# Shaping a nanobody to the strands of an SRPBCC protein

A glutamate on one strand of the target, a bacterial SRPBCC family protein, is flanked by arginines from the starting nanobody. The nanobody's loops extend from there across a mix of greasy and charged side chains. All structures and binding effects here come from computation rather than measurement.

Target: MRDFHITRQIGAPVEAAWSVLADIDHWPEWTKSVKRVESLSQQPYGVGSRVRVHQPRLRPAVWEVRDWQPSRRFVWQSGVPGLNIVADHVLEPNEHGCMAALHLRYDGPLGAVVGILGKRITTRYLAFEADGLKARAEAAQ

Starting nanobody: DVQLQASGGGSVQAGGSLRLSCVASQNISIIFGTGWYRQVPGSQRERVALIIADKILYAGSVEGRFTISRDNAKNSIYLQMNNLKPEDSAVYYCRALAFGDYWGQGTQVTVSS

Residues are numbered sequentially along each chain, not by an antibody scheme. Mutations are always in the binder, and each step is compared with the current lead, initially the starting nanobody.

## 1. What do K55->R, L57->I and G100->A do?

In CDR2, K55 rests on target T7 and M99, and L57 grazes target E92, N94 and M99. In CDR3, G100 brushes target R73. Predicted binding is essentially unchanged, so the start stays in place. A100 gains a backbone hydrogen bond to target R73, but binder Y37 loses its bond to target E92, perhaps cancelling the gain.

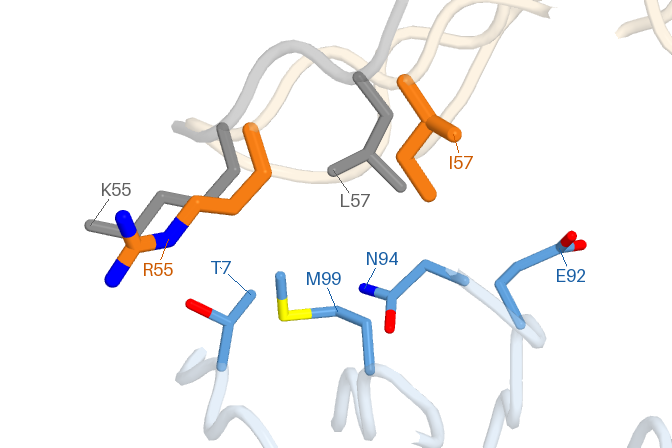
K55->R and L57->I near target T7, E92, N94 and M99, with old side chains gray, new ones orange and target residues blue. Throughout, dashed lines are the polar contacts of just the one model drawn; the text counts only contacts that most of the models share.

## 2. How does I52->L fare with G100->Y?

I52 sits against target V90 and A101, while G100 hardly reaches the target. The predicted effect is neutral, and neither is kept. Leucine covers the same greasy patch, and tyrosine only skims target R66, D67 and R73.

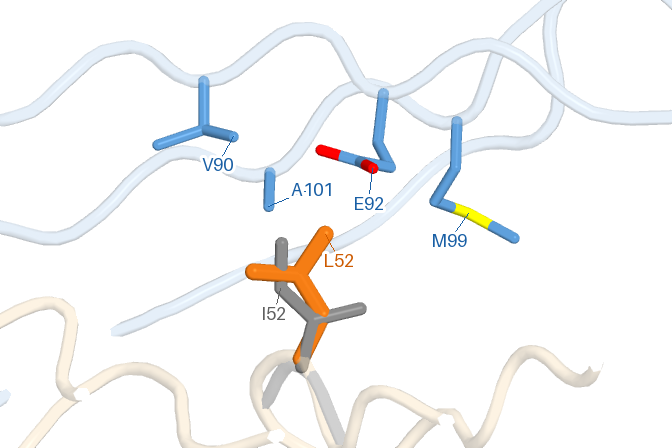
I52->L beside target V90, E92, M99 and A101.

## 3. What about A53->V, L57->R and G100->R?

A53 lies on target H5, and the other positions make only glancing contacts. The trio is expected to reduce affinity sharply and is dropped. The new arginines find no salt bridge, and binder I52 leaves target V90 and A101, a plausible cause of the loss.

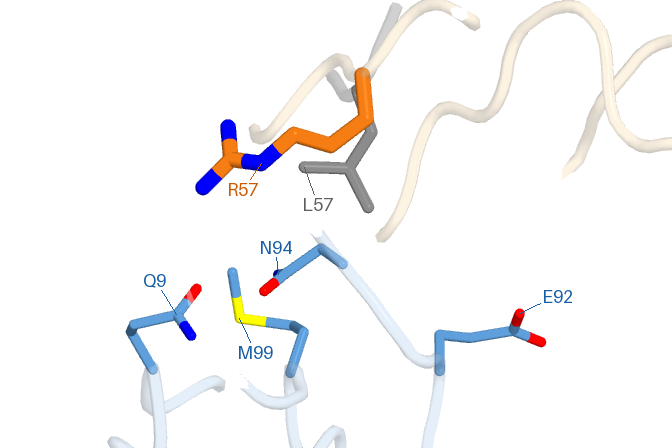
L57->R near target Q9, E92, N94 and M99.

## 4. What comes of A53->E and F99->D?

A53 touches target H5, while F99 in CDR3 spreads over target V86, A87, D88, H103 and R105. The result is a poorer predicted binder and is set aside. E53 hydrogen-bonds to target H103, but D99 only grazes target R73. A short, charged side chain probably cannot replace the ring's broad packing.

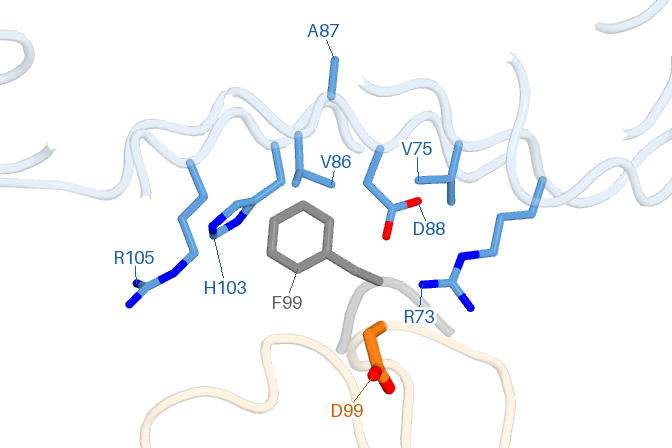
F99->D with target R73, V86, D88, H103 and R105.

## 5. How does I52->L fare with A98->Y?

I52 covers target V90 and A101, and A98 in CDR3 has no lasting contact. The predicted effect is positive, making this the current lead. L52 now lies on target M99 and A101, while Y98 leans on target H103 and hydrogen-bonds to R105. The tyrosine's added reach may explain the gain, though it is not tested alone.

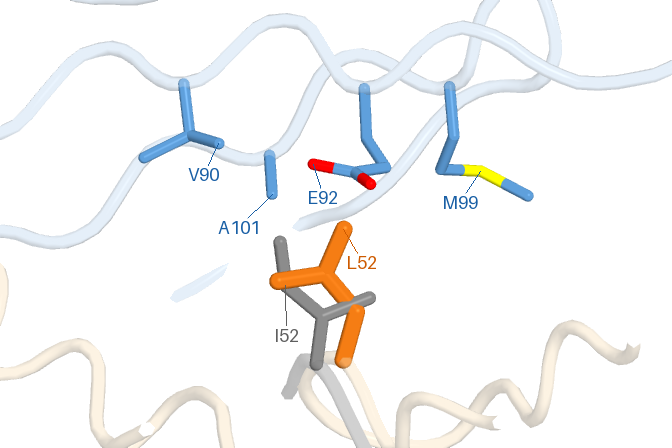
I52->L among target V90, E92, M99 and A101.

## 6. What follows from D54->G, Y98->F and F99->Y?

D54 hydrogen-bonds to target T7, and Y98 to target R105. F99 covers the target from V86 to D88 and H103 to R105, with a backbone bond to D88. This is a much poorer predicted binder, and the lead stands. G54 and F98 lose their hydrogen bonds, and Y99 bonds to target R105 and D107 but covers less surface. The new bonds apparently cannot repay those losses.

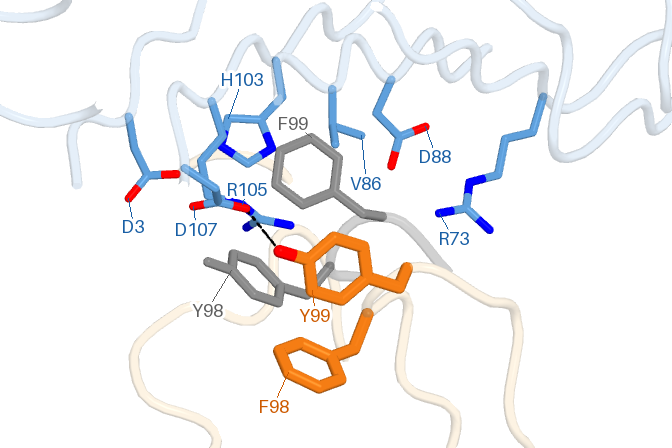
Y98->F and F99->Y near target R73, V86, H103, R105 and D107.

## 7. What do A53->E and K55->L bring?

A53 contacts target H5, and K55 contacts target M99. The predicted effect is strongly negative, so both are discarded. E53 again bonds to target H103 and L55 rests on target T7 and M99, but binder F32 leaves target V90 and A101. A larger residue at 53 may disturb its neighbors' fit.

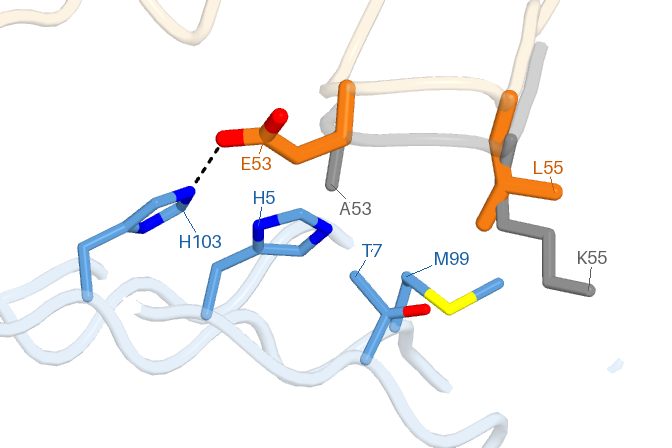
A53->E and K55->L beside target H5, T7, M99 and H103.

## 8. Where do I30->R, L97->M and G100->Y take the design?

I30 in CDR1 just reaches target H103. L97 brushes target V90, and G100 brushes target R73 and D88. The set is expected to enhance affinity and becomes the current lead.

R30 forms salt bridges with target D3 and D107, plus backbone-mediated hydrogen bonds with R105 and Y106. These acids probably offset the nearby positive charges of target R2 and R105. M97 settles on target R73 and V90, and Y100 on target R66, so the credit may be shared.

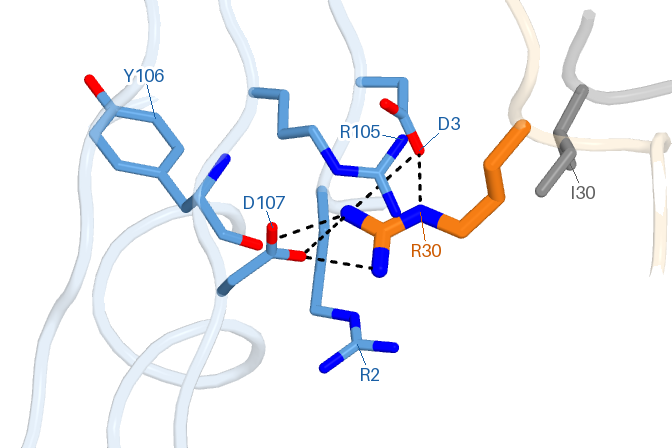
I30->R among target R2, D3, R105, Y106 and D107.

## 9. What happens with R30->F and D54->Y?

R30 bridges target D3 and D107, while D54 now only skims target H5 and T7. Expected affinity falls steeply, and the pair is rejected. Y54 rests on target H5, but F30 merely grazes target R105. A phenyl ring cannot form salt bridges, which likely explains part of the fall.

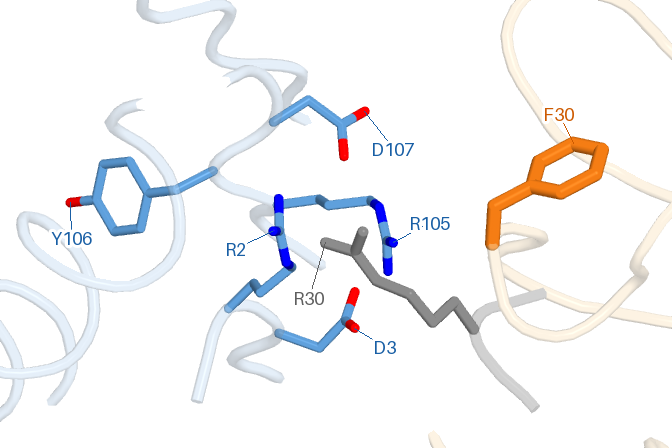
R30->F near target R2, D3, R105, Y106 and D107.

## 10. What is the effect of D54->N and Y100->E?

D54 lightly touches target H5 and T7, and Y100 lies against target R66. The predicted effect is large and negative, so the lead holds. N54 remains marginal, and E100 makes no salt bridge despite nearby arginines. Lost packing on target R66 may contribute, as may binder K55 and L57 leaving target M99.

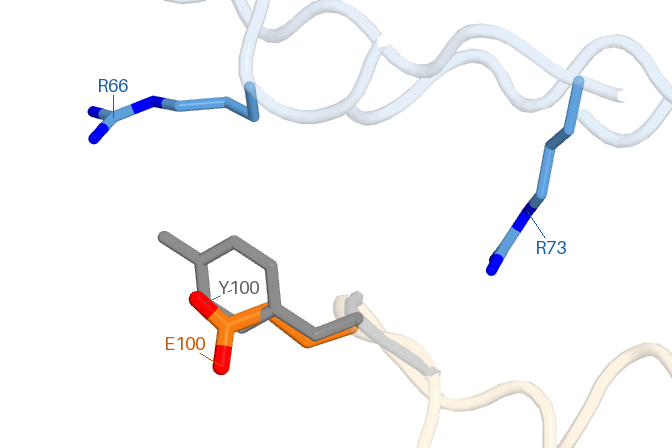
Y100->E near target R66 and R73.

## 11. How about D54->H and M97->W?

D54 sits at the edge of target H5 and T7, and M97 presses on target R73 and V90. The variant is a far poorer predicted binder and goes no further. H54 only brushes target H5, and W97 keeps methionine's partners, but binder L57 loses target E92 and M99. The bulkier residues may be displacing CDR2.

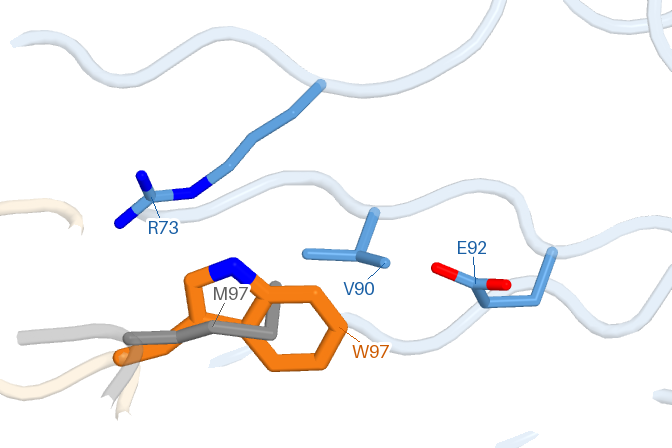
M97->W beside target R73, V90 and E92.

## 12. What do F32->N, K55->D and Y98->D change?

F32 in CDR1 spans target H5, D88, V90 and A101 to H103. K55 rests on target T7 and M99, and Y98 bonds to target R73 and R105. Together the mutations are expected to reduce affinity, and none is kept. D55 hydrogen-bonds to target T7 and D98 pairs with target R105, but N32 retains only target H5 and H103. It may give up packing without gaining a hydrogen bond in return.

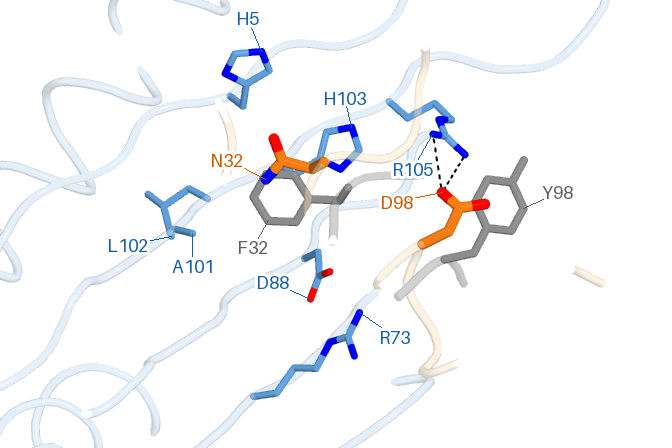
F32->N and Y98->D with target H5, R73, D88, H103 and R105.

## 13. What if F99->M joins D101->M?

F99 now lies on target R66, Q77 and V86. D101 forms a salt bridge with target R73 and a hydrogen bond with Q69. The predicted effect is negative, leaving the lead as it is. The methionine at 99 keeps target R66 and V86, while the one at 101 simply leans on target R73. Losing the aspartate's polar bonds is a possible cause.

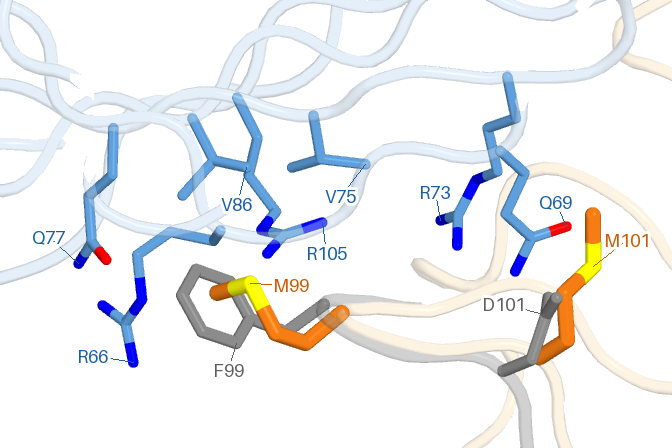
F99->M and D101->M near target R66, Q69, R73, Q77 and V86.

## 14. How do L50->Y and Y98->N perform?

L50 in CDR2 sits against target E92. Y98 rests on and hydrogen-bonds to target R105, while its backbone bonds to target R73. A large drop in predicted affinity rules the pair out. Y50 still touches target E92, and N98 keeps the bond to target R105 but loses that to R73. These contacts do not readily explain so large a drop.

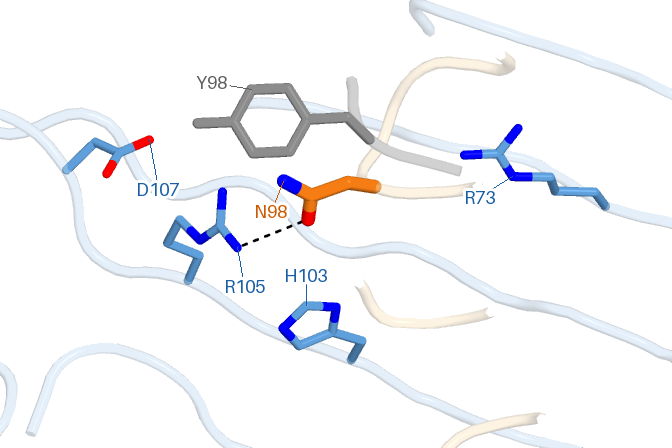
Y98->N near target R73, H103, R105 and D107.

## 15. What results from Y98->D and F99->Q?

Y98 engages target R73 and R105, and F99 covers target R66, Q77 and V86. Predicted binding stays about level, and the lead is retained. D98 keeps the backbone bond to target R73 and forms a salt bridge with R105, while Q99 hydrogen-bonds to target Q77. Well-placed polar groups seem able to replace these rings.

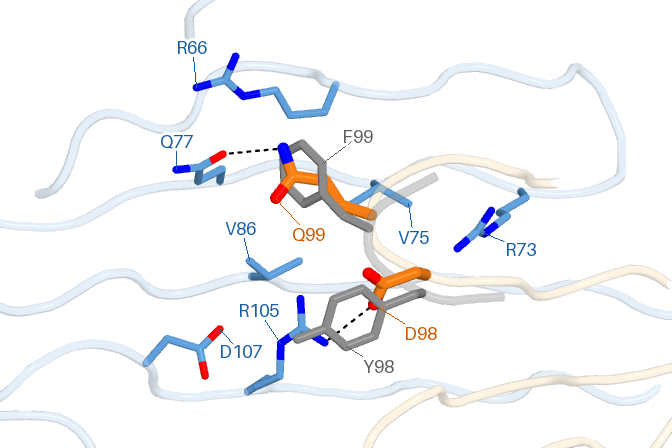
Y98->D and F99->Q with target R66, R73, Q77, V86 and R105.

## 16. And F32->L with D54->T?

F32 lies across the target around H5, V90 and H103, and D54 skims target H5 and T7. The predicted effect is negligible, so neither is adopted. L32 keeps nearly all the ring's partners, and T54 has no lasting contact. Neither aromaticity at 32 nor charge at 54 appears essential.

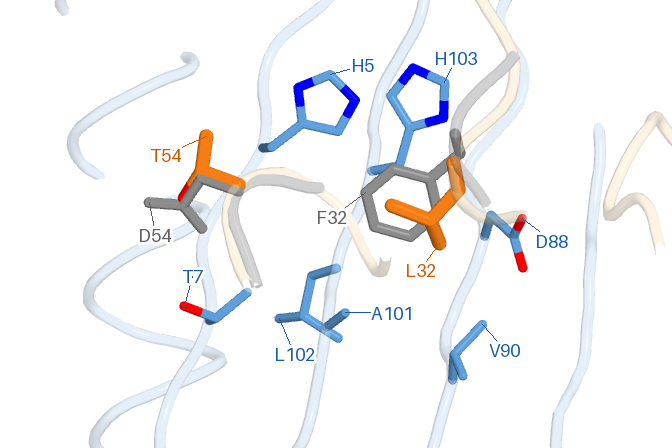
F32->L and D54->T near target H5, T7, D88, V90 and H103.

## 17. What do F32->T and Y98->L do?

F32 covers a patch including target D88 and H103, and Y98 bonds to target R73 and R105. This is a better predicted binder and takes the lead.

T32 hydrogen-bonds to target D88 and H103, and L98 keeps only the backbone bond to target R73. Binder Y37 bonds to target E92 again, as does binder D54 to target T7. Threonine's hydroxyl may suit this partly polar patch, though neither mutation is tested alone.

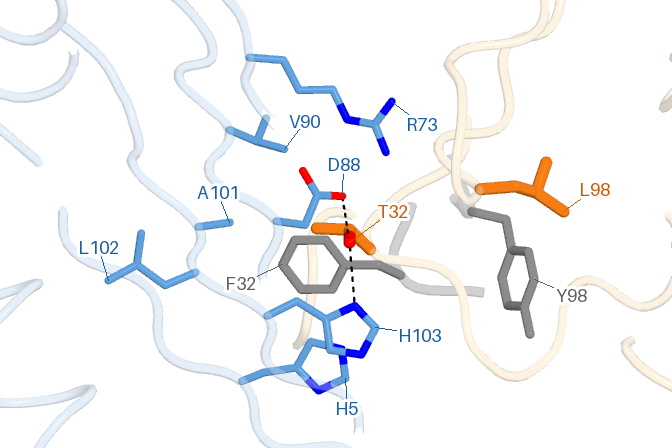
F32->T and Y98->L with target H5, R73, D88, H103 and R105.

## Which design is best overall?

The design from step 17 is a far better predicted binder than the start, with a confidently modelled interface. It carries I30->R, F32->T, I52->L, L97->M, A98->L and G100->Y.

Final nanobody: DVQLQASGGGSVQAGGSLRLSCVASQNISRITGTGWYRQVPGSQRERVALILADKILYAGSVEGRFTISRDNAKNSIYLQMNNLKPEDSAVYYCRAMLFYDYWGQGTQVTVSS

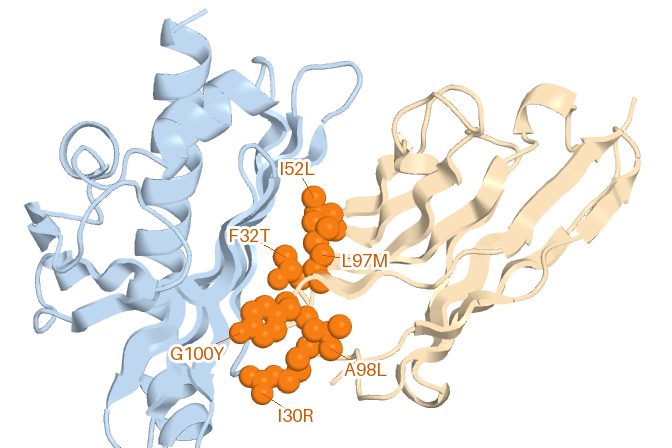
The final complex, with the target pale blue, the binder pale orange and side chains that differ from the start as orange spheres.

## What does this target want from a binder?

The predictions favor keeping binder Y37, R47, L50 and R95 around target E92, with an arginine at 30 to pair with target D3 and D107. They favor threonine at 32 for hydrogen bonds to target D88 and H103, and flexible greasy side chains at 52, 57 and 97 over target V90, M99 and A101.

In CDR3, position 98 accepts varied side chains, and the later leads bond to target R73 through its backbone. Phenylalanine at 99, tyrosine at 100 and aspartate at 101 suit the surface from target R66 and Q69 to V86.

The predictions argue against enlarging A53, placing rings at 50, 54 or 97, putting a charge at 100, or removing the polar bonds of R30 and D101. Each of these was tried only alongside other mutations, so they are cautions rather than firm rules.